# Nanobody design against a putative bacterial alcohol dehydrogenase

The target is a putative alcohol dehydrogenase from bacteria.

Target sequence: MISTFFIPAVNIIGTGCIDEAMLAIRKYGFLKALIVTDAGLAKAGVASQVAGLLVEQGIDSVVYDGAKPNPTIANVENGLALLRERQCDFVISLGGGSPHDCAKGIALCASNGGHISDYEGVDRSAKPQLPLIAINTTAGTASEMTRFCIITDEARHVKMAIIDRNVTPLLSVNDPNMMIAMPKSLTAATGMDALTHAIEAYVSTAANPITDACALQAMALIANNLRDAFTNGANITARENMAYAQFLAGMAFNNVAADRKLTH

Starting nanobody, numbered sequentially rather than by an antibody scheme: QGQLVESGGGLVQPGGSLRLSCADAGSDFDYYMTGWYRQAPGKERELVARIVTPDIINYADFVKGRFTISRDNAKSTLYLQMNSLKPEDTAMYYCAKQRIDYYPNLYSYWGQGTRVTVSA

Modelled complex:
């Protein structure tokens, strides 16, 4: 059996690592970010905090807070229009799965052109996406590191699956300090999503020694830390271990799904 | 990988114009972010202009309206039209291309440069 393994080029994980991420971003030489986030994170000042860190590195930014739950084609088109109008040369996704998926759609179309529905399916893009840096605020879906992008086509009433190496973020950032504010219900739901991904990867017929190692360690970390993160959201050790667990579950899940027969 | 070859530099009077060209022998120009950089003696290399996508073009602040970057994908050639040249534009001008899906500078390719001298 031949196995292919997909992971972002750079992954930075750990408490306080947002500062290391900013140094890494500076090295690329980009001038202006589109920060794709949701209205809640924008209102809470999290997007402004990230913009401030970019200014310290000499990088300008524009905040797009139009990523909705189950992001739509319209959300992608509006973000892409803003990116072009403001001449942003890279994308930051800030949040959980919805901002990450919206940003993946924006970054893909920015470089490849056309309509986002042109990319529905498996590896339909011809070019690398506009650089995408994913700053994760949830410990669950691992969308900050996967090759999956789910966009709702409201006209057809379907969720389009885009499964493409060119939606994988260039840099993933998992700083537990960005995850402390998750409410108990979100902590539990996303932690259980991570556990489900690890179990599904482990029992997959496409499982291999790399994905099994990732899945088993993810399960162990979740078993030992999810209750503590739920009980006390400020428990930074539990949050850090859950960030690692969901990343490991993502490494396993992203790489056992048969790319031509995968349903998300 | 291709080899990038710059041309079109030279000596010009202040207020004059030059057009720089950069040919990519590798024929994969379409898949890179491409641009012009310059380095004056004793100075750091600095961005002049860069095409990120057909719709997203970076210009350094000092360029403002004087230079225009363009690309002919059929000829795999990058251009820099330089108008209203000033003595401070005197530098070696480099063409570069960069893969955007890798760690920074790992797959950045540079030409050998073309000299632009602006003097009375």
């Amino acid at each position: 059996m031949i196995s292919t393994f997909f992971i972002p080029a750079v992954n930075i994980i750990g408490t306080g690592c947002i500062d290391e991420a900013m140094l890494a971003i500076r090295k690329y030489g980009f001038l202006k970010a589109l920060i794709v986030t949701d209205a809640g994170l924008a209102k809470a000042g999290v997007a402004s905090q990230v913009a401030g860190l970019l200014v310290e590195q000499g990088i300008d930014s524009v905040v797009y807070d139009g990523a909705k739950p189950n992001p739509t084609i319209a959300n992608v088109e509006n973000g892409l229009a803003l990116l072009r109008e403001r001449q942003c040369d890279f994308v930051i996704s800030l949040g959980g799965g919805s901002p990450h998926d919206c940003a993946k759609g924006i970054a893909l179309c920015a470089s490849n052109g056309g309509h986002i529905s042109d990319y529905e399916g498996v590896d339909r893009s011809a070019k690398p996406q506009l650089p995408l840096i994913a700053i994760n605020t949830t410990a669950g879906t691992a969308s900050e590191m996967t090759r999956f992008c789910i966009i709702t086509d409201e006209a057809r009433h379907v969720k389009m699956a885009i499964i493409d190496r060119n939606v994988t973020p260039l840099l993933s950032v998992n700083d537990p300090n960005m995850m402390i504010a998750m409410p108990k219900s979100l902590t539990a739901a996303t932690g259980m999503d991570a556990l489900t991904h690890a179990i599904e990867a482990y029992v997959s017929t496409a499982a291999n020694p790399i994905t099994d190692a990732c899945a088993l360690q993810a399960m162990a970390l979740i078993a030992n830390n999810l209750r503590d993160a739920f009980t006390n959201g400020a428990n930074i050790t539990a949050r850090e271990n859950m960030a690692y667990a969901q990343f490991l579950a993502g490494m396993a899940f992203n790489n056992v799904a048969a790319d031509r027969k995968l349903t998300h | 990988q291709g080899q990038l070859v710059e041309s079109g530099g030279g000596l010009v009077q202040p207020g004059g114009s030059l057009r720089l060209s950069c040919a990519d022998a590798g024929s994969d120009f379409d898949y890179y972010m491409t641009g012009w950089y310059r380095q004056a003696p004793g100075k750091e290399r600095e961005l002049v202009a860069r095409i990120v996508t057909p719709d997203i073009i970076n210009y350094a602040d000092f360029v403002k309206g004087r230079f225009t970057i363009s690309r002919d994908n059929a000829k795999s050639t990058l251009y820099l039209q330089m108008n209203s040249l000033k003595p401070e534009d005197t530098a070696m001008y480099y063409c570069a291309k960069q893969r955007i899906d890798y760690y920074p500078n790992l797959y950045s390719y540079w030409g050998q440069g073309t000299r632009v001298t602006v003097s009375a």

All structures and binding outcomes here come from computational predictions of the complex, not from measurements.

## CDR2, CDR1 and the surface around target Asp89

Trial 1 makes V52E in CDR2, and the design ranks far worse than the starting nanobody, which remains the reference, meaning the best design so far. Val52 rests against target Asp89, whereas the glutamate variant cannot be placed reliably on the target. Repulsion between neighbouring carboxylates is a likely cause.

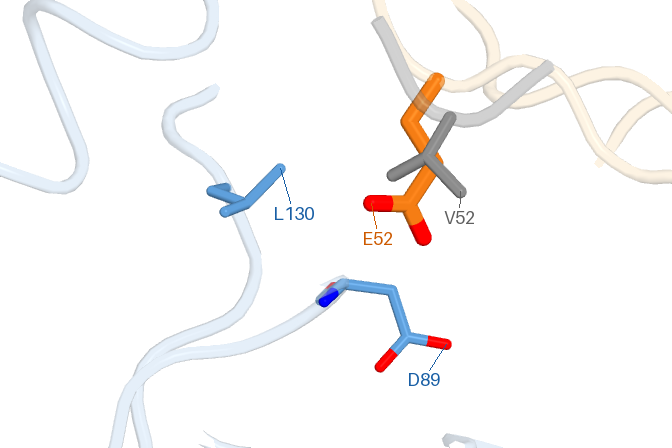
V52E beside target Asp89 and Leu130, with the old side chain in gray, the new one in orange and target residues in blue. Each close-up shows one of several predicted models, with close polar atoms joined by dashes; the discussion ignores those that don't recur across predictions.

Trial 2, I57T in CDR2, leaves predicted binding about the same and is not kept. Both residues hydrogen-bond to target Gln87 through their own backbone, which may be why exchanging the side chain matters little.

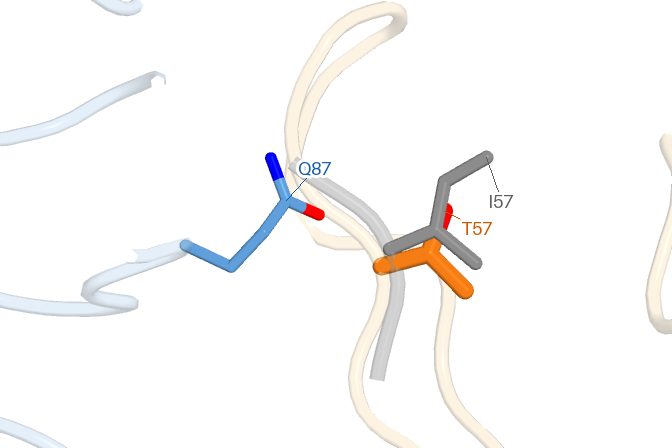
I57T with target Gln87.

Trial 3 introduces M33R in CDR1, and the result is expected to be a stronger binder. Met33 has no consistent partner, while Arg33 hydrogen-bonds to the backbone of target Tyr28. Its long side chain, tipped with hydrogen-bond donors, seems suited to reaching that main chain. This design becomes the reference.

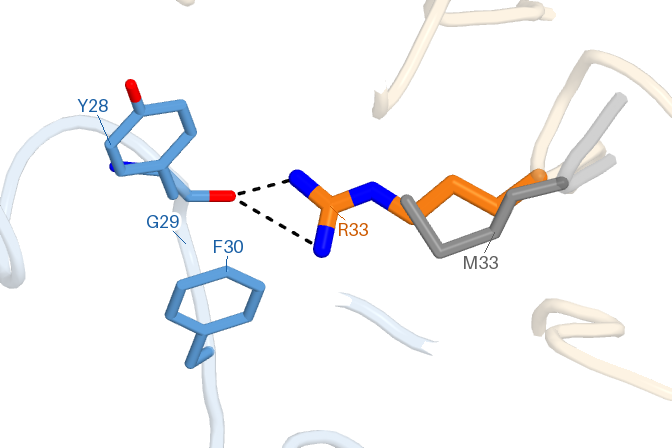
M33R with target Tyr28, Gly29 and Phe30.

Trial 4, I56L in CDR2, is predicted to bind far worse. Ile56 nestles against target Leu83, Asp89 and Leu130; with leucine, no dependable binding arrangement emerges. These side chains share size and hydrophobic character but branch differently, so the site appears to select for shape.

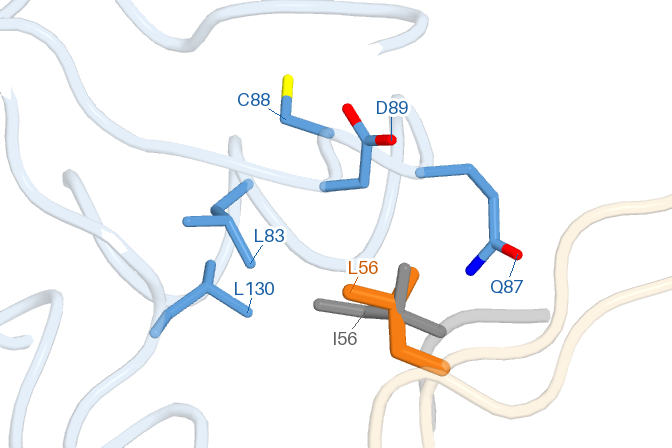
I56L among target Leu83, Gln87, Asp89 and Leu130.

## Contacts near target Tyr28, Arg84 and Pro128

In trial 5, Y103F in CDR3, the modelled interaction gets weaker. Tyr103 lies against target Val10, and phenylalanine keeps that contact while adding target Tyr28. The contacts do not explain why removing the hydroxyl is costly.

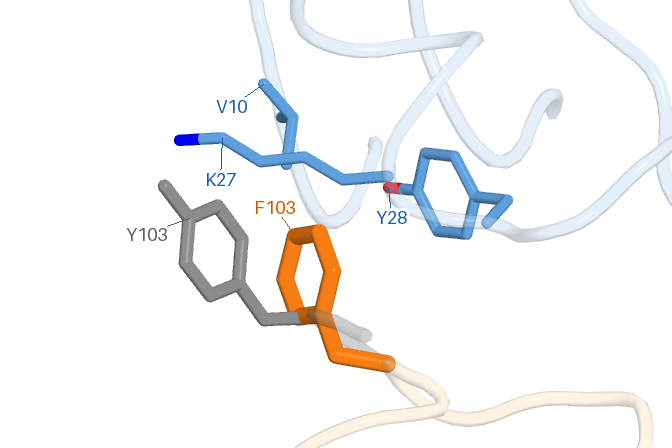
Y103F with target Val10, Lys27 and Tyr28.

Trial 6, R33F in CDR1, ranks about the same as the reference, so Arg33 stays. The bond to target Tyr28 gives way to ring contact with target Pro131. Elsewhere, binder Leu47, Ile56 and Ile100 gain contacts with target Leu31, Gln87 and Phe30, respectively, while binder Asp30, Thr53 and Ile56 lose those with target Lys127, Ser111 and Asp89. New nonpolar packing may offset the losses.

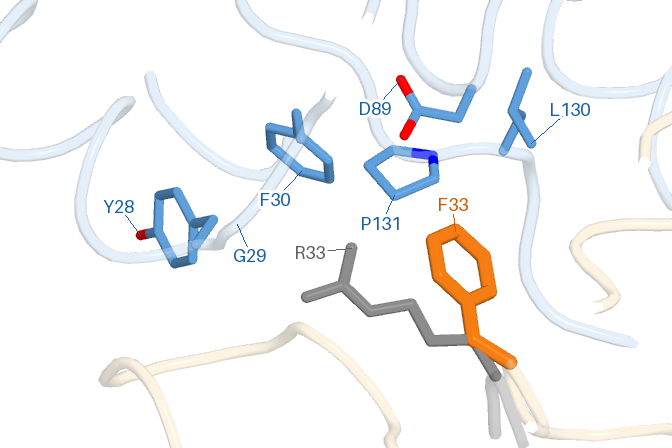
R33F with target Tyr28, Phe30, Asp89 and Pro131.

Trial 7 places D55L in CDR2 and is expected to give a weaker binder. The backbone hydrogen bond to target Gln87 survives, but the salt bridge to target Arg84 becomes simple packing. Leucine can lie along an arginine but cannot pair with its charge, which probably accounts for the loss.

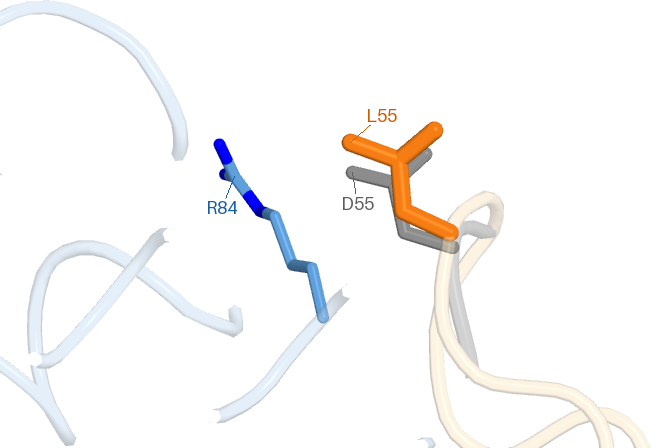
D55L beside target Arg84.

Trial 8, Y31I in CDR1, leaves the modelled interaction essentially unchanged and is not carried forward. Either side chain leans on target Pro128, suggesting that this contact needs no aromatic ring. Binder Asp30 loses touch with target Lys127 at no evident cost.

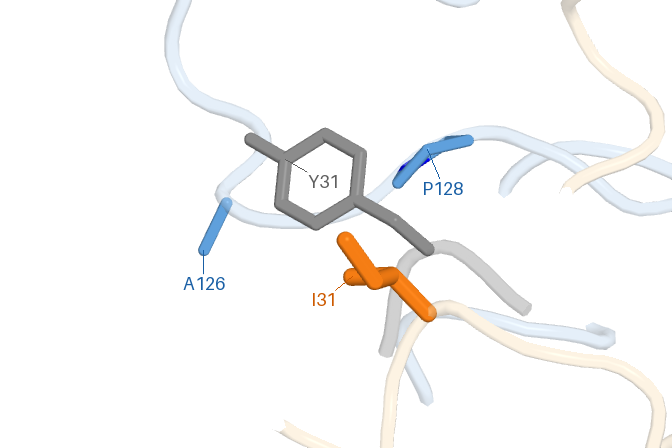
Y31I with target Ala126 and Pro128.

Trial 9, R33K, is predicted to bind worse. Lysine only grazes target Tyr28 and Phe30, and the backbone bond is gone. Binder Tyr31 gains a hydrogen bond to the backbone of target Ala126, and binder Asp101 meets target Pro128, without making up the difference. Positive charge alone apparently cannot replace arginine's reach and bonding geometry.

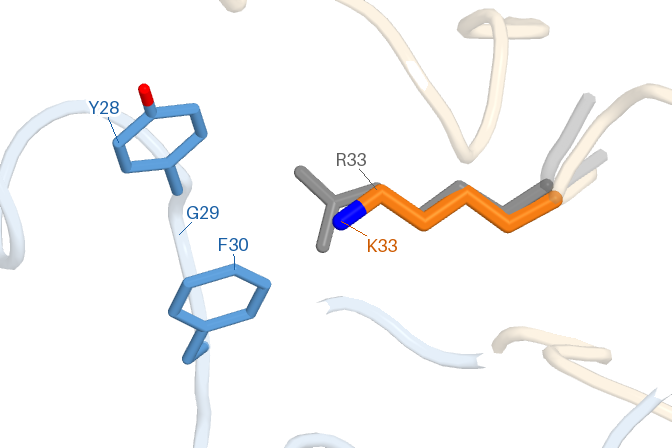
R33K with target Tyr28, Gly29 and Phe30.

## The target loops bearing Asp89 and Leu130

Trial 10 makes V52T in CDR2, and the design ranks better. Where valine touches target Asp89, threonine touches target Leu130, which binder Ile56 releases. Binder Asn58 gains a hydrogen bond to the backbone of target Gln87, and binder Ile100 reaches target Phe30. Threonine keeps valine's compact branching and adds polarity without glutamate's charge, plausibly suiting this mixed surface. The reference now carries M33R/V52T.

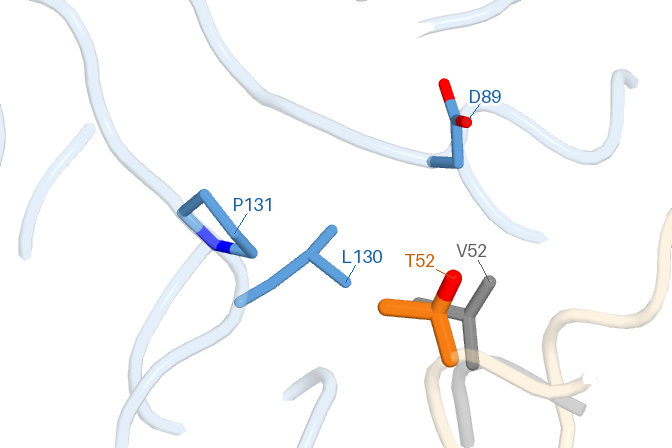
V52T with target Asp89, Leu130 and Pro131.

With R33Q in trial 11, the modelled interaction gets much weaker. Glutamine loses the bond to target Tyr28 and merely brushes target Asp89. Binder Asp30 and Ile100 part from target Lys127 and Phe30, although binder Asp101 gains target Pro128. Glutamine seems to supply neither arginine's hydrogen bond nor phenylalanine's compensating packing.

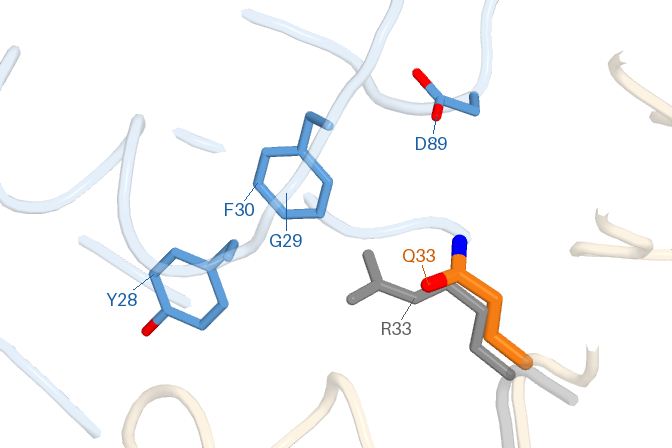
R33Q with target Tyr28, Gly29, Phe30 and Asp89.

Trial 12, S108D in CDR3, ranks level with the reference and is not kept. Neither residue steadily engages the target, so the added charge probably faces solvent. Elsewhere, binder Asp101 picks up target Pro128 as binder Asp30 lets go of target Lys127.

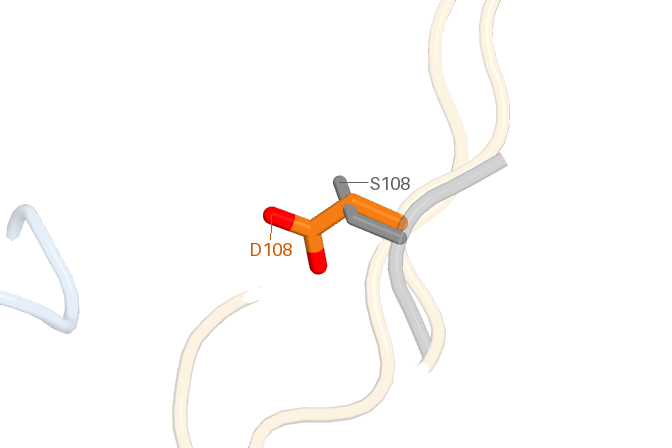
S108D, with no target residue near enough to be drawn.

Trial 13, D101S in CDR3, is expected to be a far weaker binder. In the reference, Asp101 only skims target Ala9 and Leu170, and serine has no lasting contact. Binder Asp30 loses target Lys127, but that also happens in neutral trials. The contacts leave this large effect unexplained; a role in shaping CDR3 is one possibility.

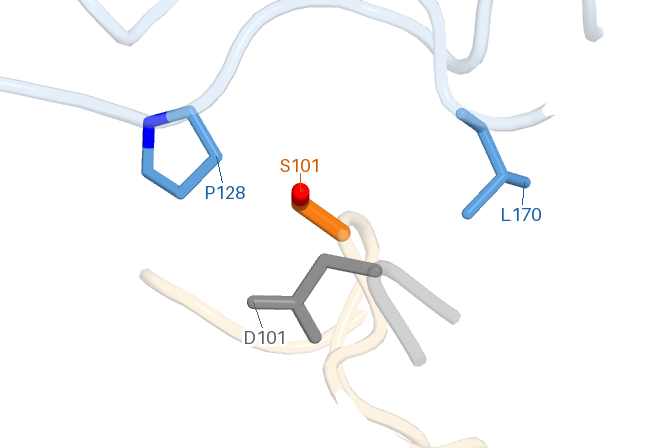
D101S with target Pro128 and Leu170.

Trial 14, I56Q in CDR2, ranks far worse. Ile56 now fits against target Leu83, Gln87 and Asp89, of which glutamine retains only Leu83. Binder Asp30 and Ile100 also lose target Lys127 and Phe30. Together with I56L, this suggests a need for isoleucine's particular shape, a nonpolar chain branched close to the backbone.

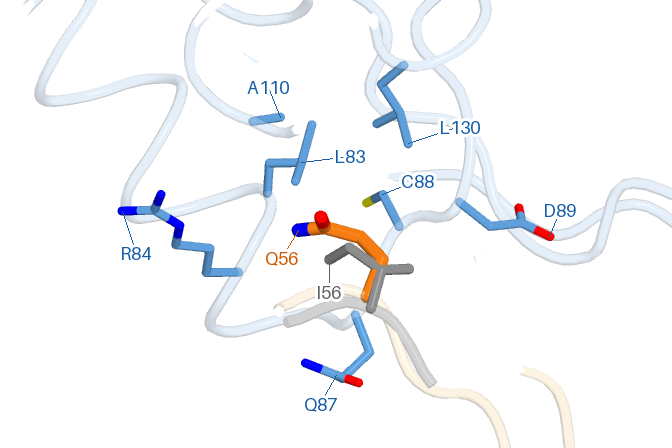
I56Q among target Leu83, Arg84, Gln87, Asp89 and Leu130.

## The target segment from Tyr28 to Leu31

Trial 15 introduces P104G in CDR3, and the design is predicted to bind better. Proline sits against target Lys27 and Tyr28, whereas glycine forms a hydrogen bond to Tyr28 through its own backbone. Glycine has an amide hydrogen and a flexibility that proline lacks, and either could enable this bond. Binder Thr52 gains contact with target Asp89, while binder Asp30 and Thr53 lose target Lys127 and Ser111. The mutation joins the reference.

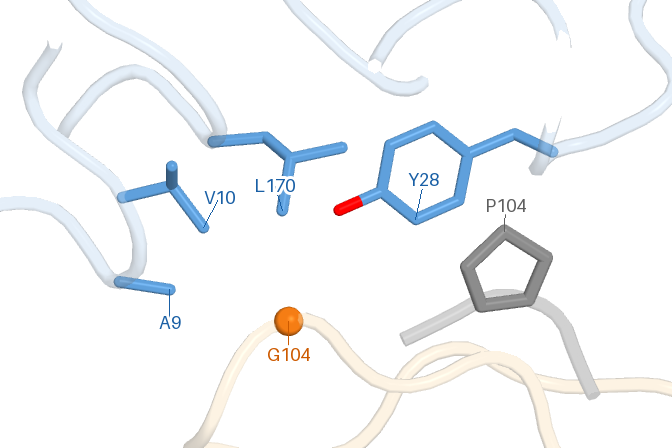
P104G, with the old binder laid onto the new pose, near target Ala9, Val10, Tyr28 and Leu170.

In trial 16, R50S in CDR2, the modelled interaction gets weaker. Arg50 hydrogen-bonds to the backbone of target Gly29, lies along target Leu31 and forms a salt bridge with target Asp89. Serine keeps only a faint contact with Leu31, presumably being too short to span these loops and lacking the charge. Binder Ile56 also trades target Arg84 for Leu130.

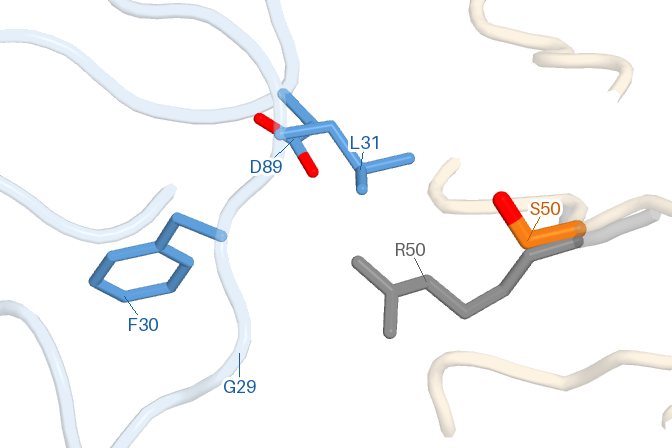
R50S with target Gly29, Phe30, Leu31 and Asp89.

Trial 17, R33Y, ranks worse. Like phenylalanine, tyrosine exchanges the bond to target Tyr28 for contact with target Pro131. Binder Asp30 loses a salt bridge to target Lys127, binder Tyr31 loses its bond to the backbone of target Ala126, and binder Ile56 shifts from target Arg84 to Leu130. The contrast with the neutral R33F could reflect either the hydroxyl or the changed reference.

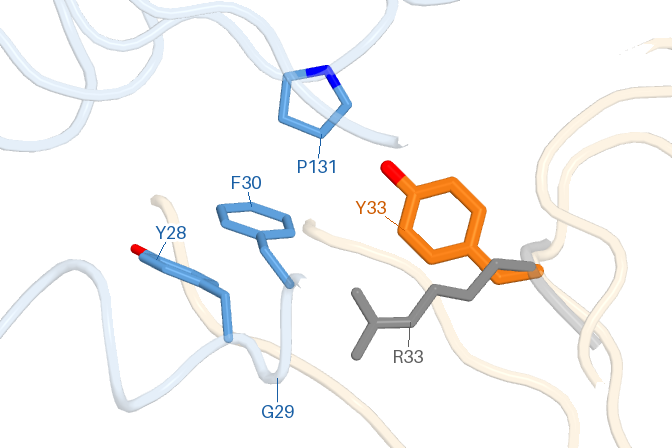
R33Y with target Tyr28, Gly29, Phe30 and Pro131.

## The whole interface

The best design carries M33R/V52T/P104G. It ranks far better than the start, and its interface is predicted with confidence.

Final sequence: QGQLVESGGGLVQPGGSLRLSCADAGSDFDYYRTGWYRQAPGKERELVARITTPDIINYADFVKGRFTISRDNAKSTLYLQMNSLKPEDTAMYYCAKQRIDYYGNLYSYWGQGTRVTVSA

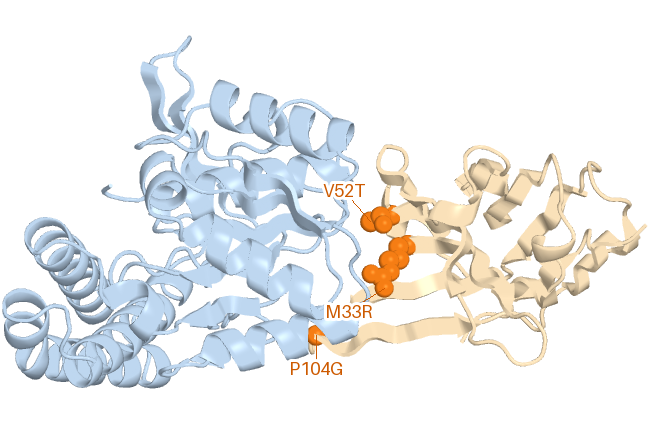
The final complex, with the target in pale blue, the binder in pale orange and the side chains that differ from the start as orange spheres.

The predictions favor a CDR2 that complements the target in charge and shape. Binder Arg50 pairs with target Asp89 and binder Asp55 with target Arg84, while Ile56 fits beside target Leu83. Binder Ile57 and Asn58 add hydrogen bonds to target Gln87. Position 52 does best with small, polar, uncharged threonine.

At target Tyr28, the models favor hydrogen bonds from arginine at binder position 33 and a glycine backbone at 104, with binder Ile100 and Leu106 providing nonpolar contact. They also favor retaining binder Asp101 and Tyr103, for reasons the contacts do not reveal. Binder positions 31, 57 and 108 tolerate the substitutions tried.

In the binder, the predictions argue against glutamate at 52, removing the charges at 50 and 55, lysine, glutamine or tyrosine in place of Arg33, and replacing Ile56, even with something as similar as leucine.